# A nanobody against a Planctomycetia WGR domain-containing protein

This site poses a mixed chemical problem. A strand offers backbone groups for hydrogen bonding, while the neighbouring helices set greasy side chains beside charged glutamates. A binder has to cover nonpolar surface without stranding those charges away from water.

The target is a WGR domain-containing protein from Planctomycetia, possibly just one domain of it, and the binder is a 118-residue nanobody. All structures and binding effects here are model predictions, and experiments might disagree.

Target sequence: MDDRLVVVFEAHHPDRDHHRWYEMAVGRDLFDHWMMTIRYGRIGQPGQQRRYTAVDPDALRAIIRAHLLRRLSAPRRIGCAYRLASCMCATELDLSWLPEDVIERFERSPLSGPER

Starting nanobody: QVQLVESGGGLVQAGGSLRLSCVVSGSFDRVLFSGWYRQAPGKQRELVAAINSFGNANYVDSVKGRFTISKDNAKKTVYLQMNSLKPEDTADYFCNLLIFAGGLKLVWGQGTQVTVSS

Folding the sequences together gives this model.
């Protein structure tokens, strides 16, 4: 899909060599509906995949927001934080799928950023 | 205003190497990640490699083991080391940044041409 927004998050447990990954892709399906595909799992395991579609982009944005907020709760649930690992975007308009306030919270974790 | 300038492209024989540079200028709060993309004539732009603010890198399968993305924060420069080049790597190469600068923004460079002859 050449018009997709693809965002990947990774979480690494500090006490073990465990790597979890979470990929979110947003684009159009064969029927020109908006679609979010998530893929996630642990490194070295098959992982899971889920698809969500909507005609109304705002309905899909709400689903995207809920899934990203779930990733922010990772420190409490699994003992390590997901961090933004990559972002591919065909156009600047595809960035509108990302809730900036939620994305900013990933960046504000105690371990985020290259500074210091 | 953030600007990106790529350099290091050129003509190279198959099996050769090139190192691309992407120099970042301007003011921003933070870089979330940097990426290198390529576009061959008549094709869509595709990801080649990306590196995040924590230094984690990922690659498209066709370049794994041959290309390495890296960054130098002091020089505000992102690099793509391309080894074992193949004719199918021929393309315009572009860098981008995902940044916070009064909001989330994606910034692109102008590109640098890589041509790999057989």
């Amino acid at each position: 899909m050449d018009d997709r927004l693809v965002v990947v998050f990774e979480a690494h447990h500090p006490d073990r060599d465990h790597h979890r990954w979470y990929e979110m892709a947003v684009g159009r399906d064969l029927f020109d509906h908006w679609m979010m595909t998530i893929r996630y799992g642990r490194i070295g395991q098959p992982g899971q995949q889920r698809r969500y579609t909507a005609v109304d982009p705002d309905a899909l944005r709400a689903i995207i927001r809920a899934h990203l907020l779930r990733r922010l709760s990772a420190p409490r649930r699994i003992g390590c934080a997901y961090r933004l690992a990559s972002c591919m975007c065909a156009t600047e308009l595809d960035l509108s799928w990302l809730p900036e306030d939620v994305i900013e919270r990933f960046e504000r974790s105690p371990l985020s950023g290259p500074e210091r | 205003q953030v600007q990106l300038v790529e350099s290091g492209g050129g003509l190279v024989q198959a099996g050769g190497s090139l190192r691309l540079s992407c120099v970042v200028s301007g003011s921003f709060d933070r870089v979330l990640f940097s990426g290198w993309y390529r576009q061959a004539p008549g094709k869509q732009r595709e990801l080649v490699a990306a590196i995040n603010s924590f230094g984690n890198a990922n690659y498209v399968d066709s370049v794994k083991g041959r290309f390495t993305i890296s960054k130098d924060n002091a020089k505000k420069t992102v690099y793509l080391q391309m080894n074992s080049l193949k004719p199918e790597d021929t393309a315009d190469y572009f860098c981008n940044l995902l940044i916070f600068a009064g909001g989330l923004k994606l910034v692109w460079g102008q590109g640098t041409q890589v041509t790999v002859s057989s």

Numbering runs sequentially along each chain and follows no antibody scheme. Each round modifies the best design so far, called the parent sequence, and is compared with it. Every change is in the binder.

## CDR1 and CDR2 at the rim

Problem 1. Would ordering A50L with F54E bring satisfaction or regret?

Solution. Probably regret, as predicted binding gets worse. In the parent's CDR2, A50 grazes target S86 and F54 rests against target R83. Glutamate could in principle pair with that arginine, but the variant has no reliable pose. Lost aromatic packing or crowding by leucine could be responsible.

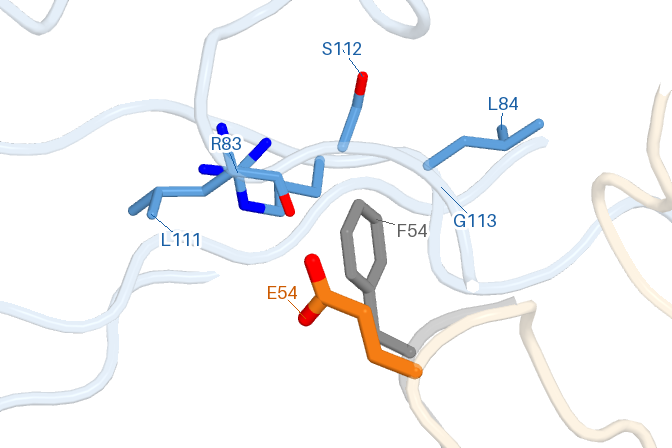
F54E laid onto the earlier design's pose near target R83 and L84, with the old side chain gray, the new one orange and target residues blue. Only one of the repeated predictions is pictured each time, with dashes for its possible hydrogen bonds; a bond that most other predictions lack is treated as absent in the text.

Problem 2. How does R30S alter the interaction?

Solution. The predicted interaction is essentially unaltered, and the parent sequence stays. Binder R30, in CDR1, only brushes target E107, and serine makes no lasting contact. Binder Q44 also lets go of target D2. Neither contact seems to matter much here.

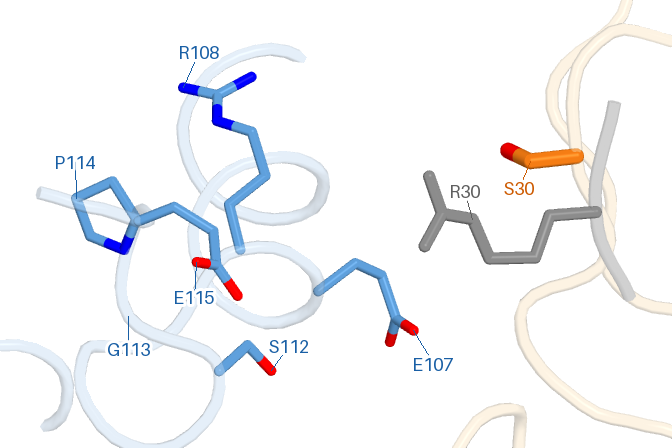
R30S near target E107 and R108.

## CDR3 and the helical face

Problem 3. Is F100H anything to worry about?

Solution. Yes, binding is predicted to worsen. Binder F100 lies against target I103 and E104 on a helix, whereas the histidine variant finds no dependable pose. A smaller, more polar ring probably covers this surface less well.

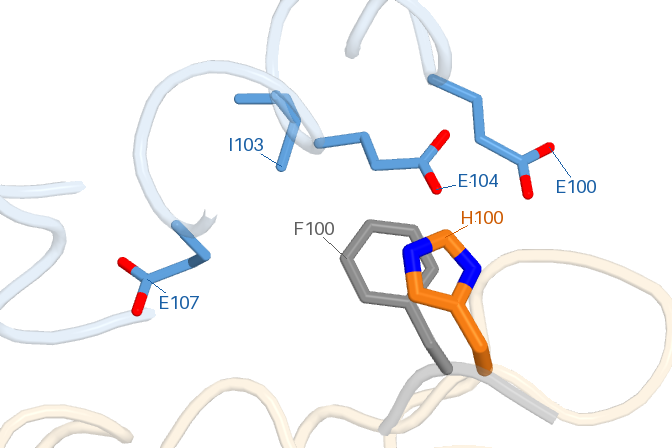
F100H near target E100, I103, E104 and E107.

Problem 4. Does F100D gain or lose affinity?

Solution. It loses a great deal of predicted affinity, and its pose is uncertain. Aspartate gives up the ring that covers target I103 and would bring negative charge near target E104, which may explain why it fares worse than histidine.

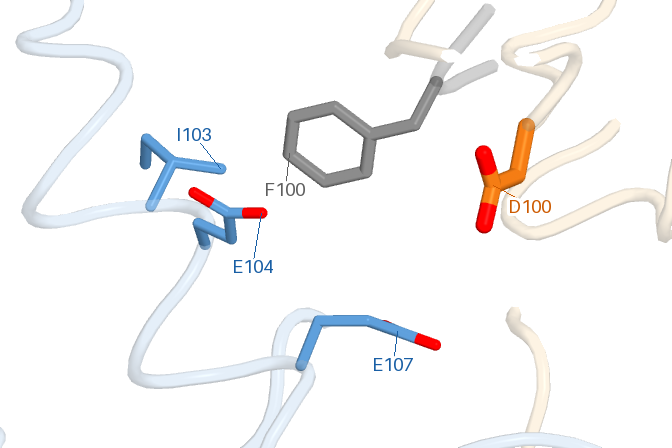
F100D laid onto the earlier design's pose near target I103, E104 and E107.

Problem 5. Would L106K be an order to welcome or regret?

Solution. Likely one to regret, since modelled binding weakens. Binder L106 nestles against C89 on the target strand, and with lysine the complex cannot be placed confidently. This nonpolar spot presumably offers little to repay burying a charge.

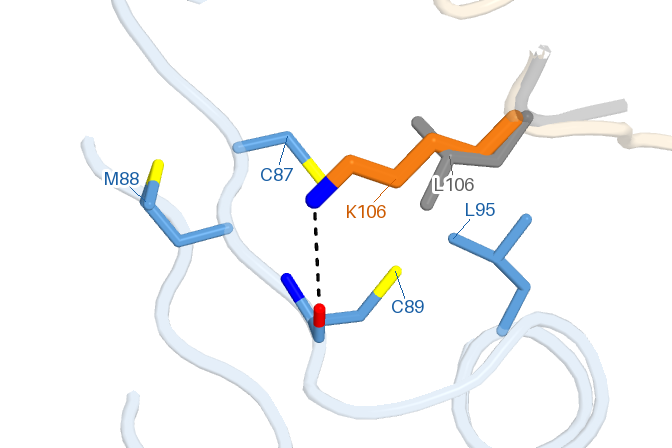
L106K near target C87, M88, C89 and L95.

Problem 6. What does L104K do to the interaction?

Solution. The computed interaction is greatly diminished. Binder L104 packs against target L98 and E100, and its backbone hydrogen-bonds to E100. Lysine might seem a match for that glutamate, yet no trustworthy pose emerges, suggesting that leucine's fit matters more than charge pairing.

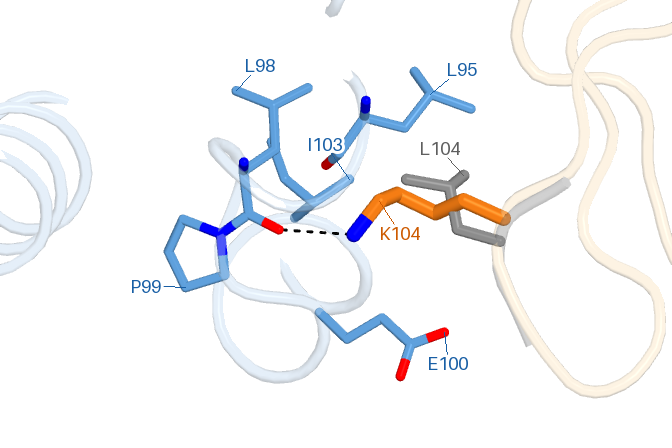
L104K near target L95, L98, E100 and I103.

Problem 7. Should I99F with G103R cause concern?

Solution. No, the pair is expected to enhance binding, and it is carried into the new parent sequence. Binder position 99 has no stable target contact before or after. Binder G103 hardly reaches target E100, but R103 forms a salt bridge with it, and binder F100 now packs there too. Meanwhile binder Q44 stops packing on target D2, and binder N52 loses its hydrogen bond to the backbone of target L84. The salt bridge is a plausible cause, though neither change is tested alone.

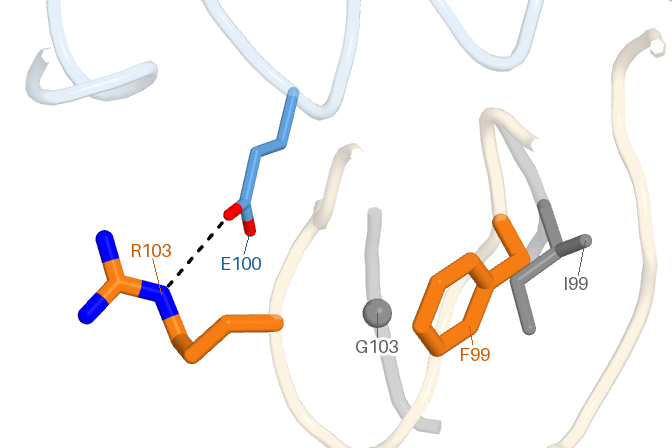
G103R and I99F, with target E100.

Problem 8. Does affinity rise or fall with N96Y and F100V together?

Solution. Predicted affinity falls sharply, with no convincing pose. In the parent, binder N96 hydrogen-bonds to the backbone of target C87, and binder F100 covers target E100 and E104. Tyrosine may be too bulky for the first job and valine too short for the second, but their effects cannot be separated.

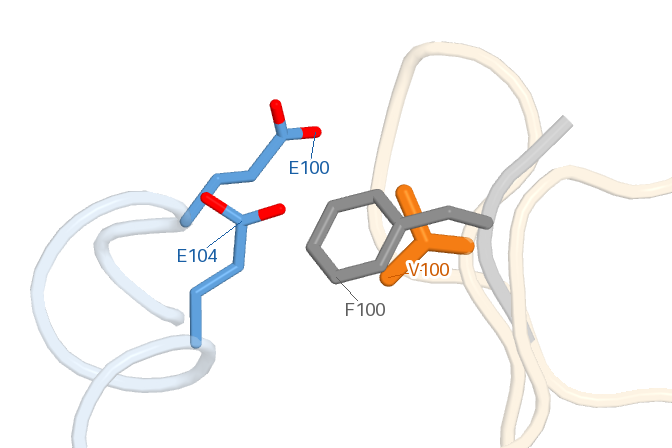
F100V laid onto the earlier design's pose near target E100 and E104.

## The loops around the target's glutamates

Problem 9. Is L32R worth ordering, as far as binding goes?

Solution. Probably not, for predicted binding is far worse. Binder L32, in CDR1, leans on target E107. Arginine offers the opposite charge but leaves the pose unresolved, so this position probably needs compact nonpolar packing.

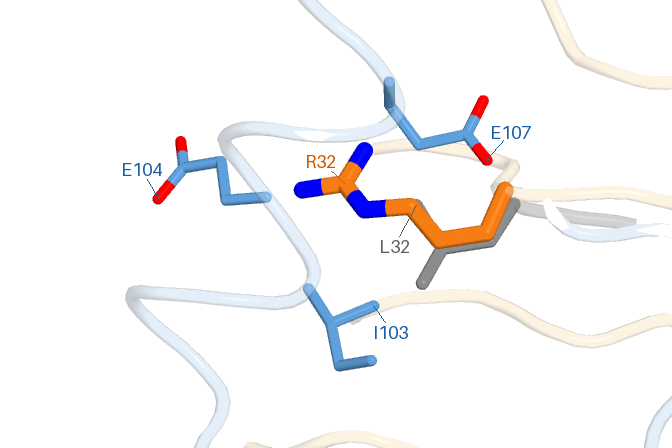
L32R near target I103, E104 and E107.

Problem 10. How do S53R and L104V together affect the interaction?

Solution. They diminish it severely in the model, and no pose is reliable. Binder S53, in CDR2, just skims target E107, where arginine would need more room. Valine shortens the side chain with which binder L104 reaches target L98 and E100. Either change could do the damage.

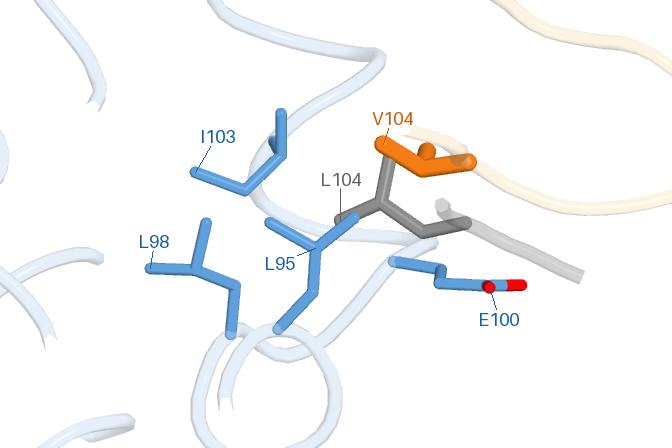
L104V near target L95, L98, E100 and I103.

Problem 11. Is there reason to worry about L104H?

Solution. Yes, binding is predicted to worsen greatly. The packing of binder L104 on target L98 and E100 gives way to an uncertain pose. A flat, polar ring seems a poor substitute for a branched hydrocarbon.

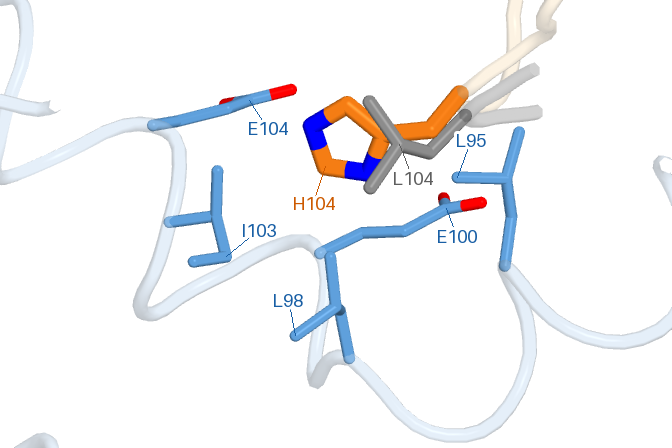
L104H near target L95, L98, E100, I103 and E104.

Problem 12. Does R30K gain or lose affinity against the parent sequence?

Solution. It gains predicted affinity and becomes the parent sequence. By now binder R30 forms a salt bridge with target E104, while lysine instead lies along target E107. Binder N52 recovers its bond to the backbone of target L84, and binder L106 loses contact with target L95. The slimmer side chain may let the loops settle better, but the contacts do not clearly explain the gain.

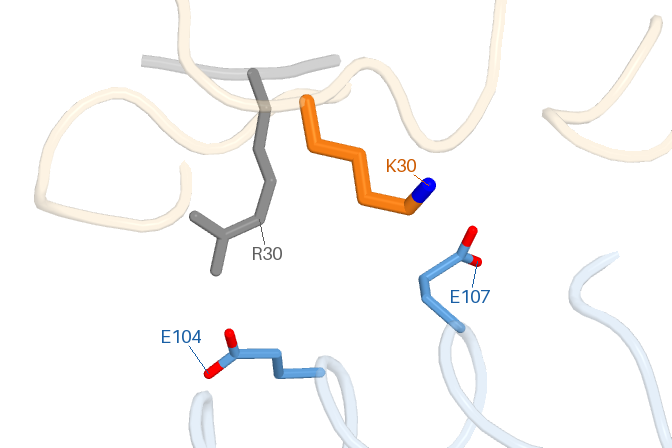
R30K near target E104 and E107.

Problem 13. Would ordering S53K prove welcome or regrettable?

Solution. Probably regrettable, as computed binding declines. Binder S53 now hydrogen-bonds to target E107, whereas lysine packs on that residue and bonds to its backbone. Binder K30 switches from target E107 to a salt bridge with E104, and binder Y37 gains a hydrogen bond to target S86. However, the bond from binder N52 to target L84 goes, as does the packing of binder L104 on target L95. A long side chain here appears to disturb its neighbours.

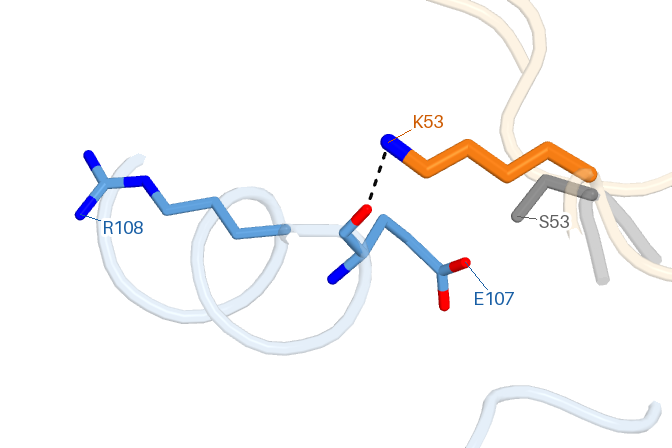
S53K near target E107 and R108.

## The strand and the adjoining helices

Problem 14. How does F54L with L98F alter the interaction?

Solution. The predicted interaction is diminished, and the pose moves. At binder position 54, leucine keeps target R83 but loses E107. At binder position 98, in CDR3, phenylalanine keeps target C87 but trades L95 for L84. Binder L47, N58 and L106 pick up contacts, while binder N52 loses target L84 and binder L104 loses target L95. The looser hold on L95 may matter, though neither change is isolated.

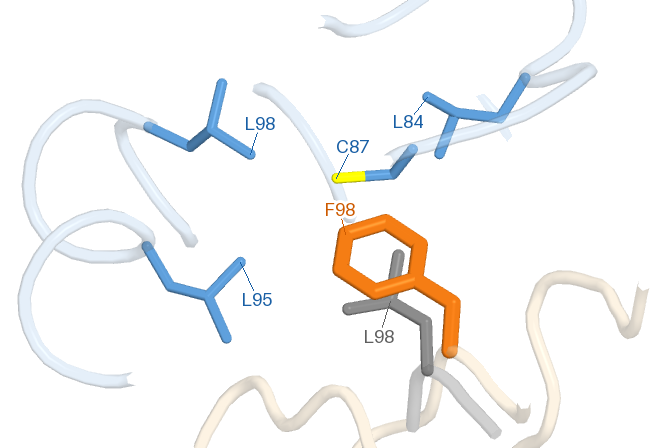
L98F near target L84, C87, L95 and L98.

Problem 15. Should F33Q with N56D be a worry?

Solution. No, predicted binding stays about the same, and the parent sequence is kept. Binder F33, in CDR1, spans target L84, A85 and S86. Glutamine retains S86 and hydrogen-bonds to the backbone of target C87. In CDR2, D56 turns a glancing contact with target R83 into a salt bridge. Binder L106 and W108 gain contacts at target residues 90 to 92, while binder R45 leaves target M88 and binder F54 leaves target E107. Gains and losses may simply cancel.

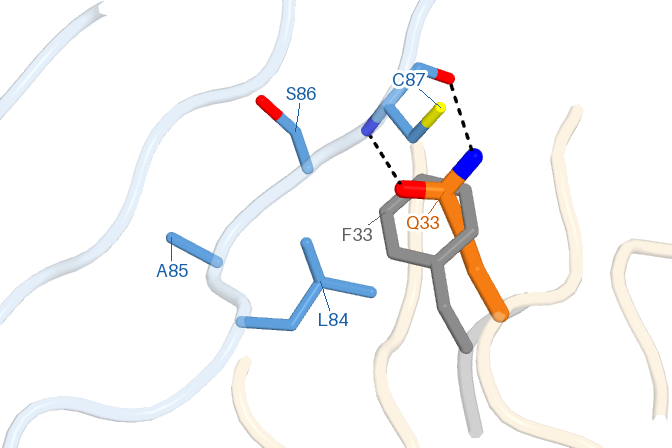
F33Q near target L84, A85, S86 and C87.

Problem 16. Is affinity gained or lost with A50M and F100H?

Solution. Much predicted affinity is lost, and the binder shifts. Binder A50 grazes target A85, and methionine does little more, brushing L84 as well. Binder H100 holds target E100 but gives up E104. Binder K105 gains a salt bridge with target E92 and binder L106 reaches target L95, yet CDR1 loses packing on target E107 and S86. F100H is unfavorable alone in round 3, so it probably contributes.

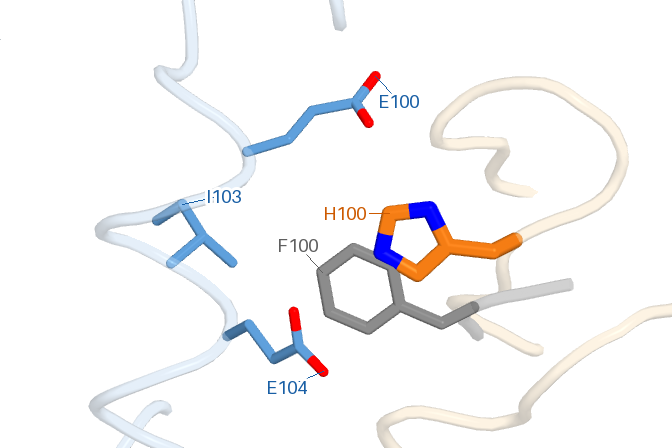
F100H near target E100, I103 and E104.

Problem 17. Would L104Q be an order to celebrate or regret?

Solution. Most likely regret, because modelled binding is far worse. Binder L104 packs on target L95, L98 and E100. Glutamine keeps the backbone bond to E100 and adds hydrogen bonds to the backbones of target L95 and L98, but it no longer packs on the latter. Binder R103 also loses its salt bridge with target E100. Polar bonds apparently cannot replace leucine's nonpolar fit.

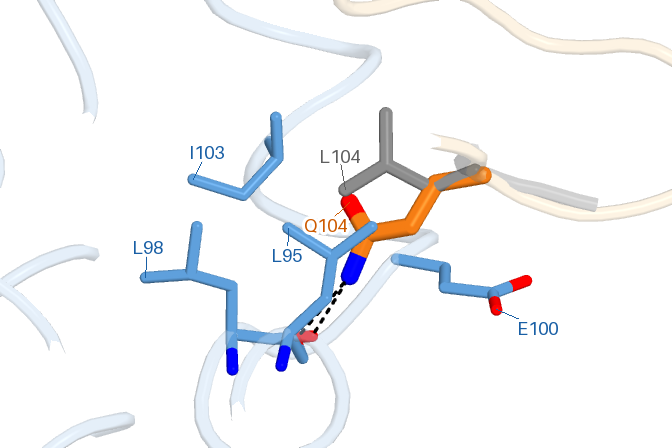
L104Q near target L95, L98, E100 and I103.

Problem 18. How does F33V alter the interaction?

Solution. The predicted interaction is greatly enhanced, and the change is kept. Valine retains the contacts of binder F33 with target L84 and S86, giving up A85. Binder L47 and A50 now pack on target S86, and binder K30 gains a salt bridge with target E107, although binder R45 leaves target M88. Removing the bulky ring probably lets the nanobody sit closer to the strand.

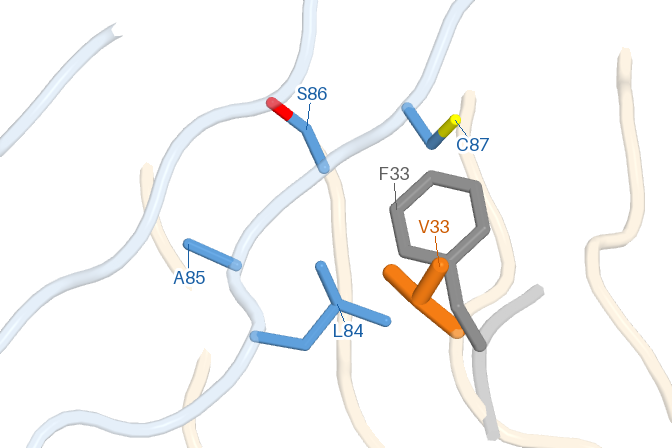
F33V near target L84, A85, S86 and C87.

## What this target wants

The best design comes from round 18 and carries R30K, F33V, I99F and G103R. It has a confidently modelled interface and is predicted to bind far better than the start.

Final nanobody: QVQLVESGGGLVQAGGSLRLSCVVSGSFDKVLVSGWYRQAPGKQRELVAAINSFGNANYVDSVKGRFTISKDNAKKTVYLQMNSLKPEDTADYFCNLLFFAGRLKLVWGQGTQVTVSS

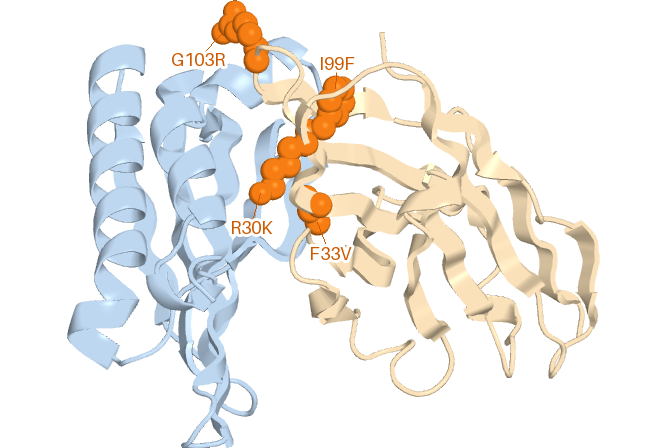
The whole final complex, with the target pale blue, the binder pale orange and side chains that differ from the start as orange spheres.

Along the target strand from R83 to C89, the predictions favor compact packing, with valine at binder position 33, alongside backbone hydrogen bonds from binder Y37, N52, N58, N96 and W108. In CDR3, they favor keeping leucines 98, 104 and 106 around target L95 and C87, and phenylalanine 100 against target E104. Every design that replaces binder L104 fares far worse.

Around target E107, they favor lysine at binder position 30, leucine at 32 and a small serine at 53. Arginine at binder position 103 belongs to a favored pair, though its salt bridge is not among the final model's main contacts.

The predictions argue against polar or charged replacements for the packing residues at binder positions 32, 100, 104 and 106, even with a glutamate nearby. Extra hydrogen bonds or salt bridges do not reliably help, and a positive charge seems most useful where it leaves the nonpolar packing intact.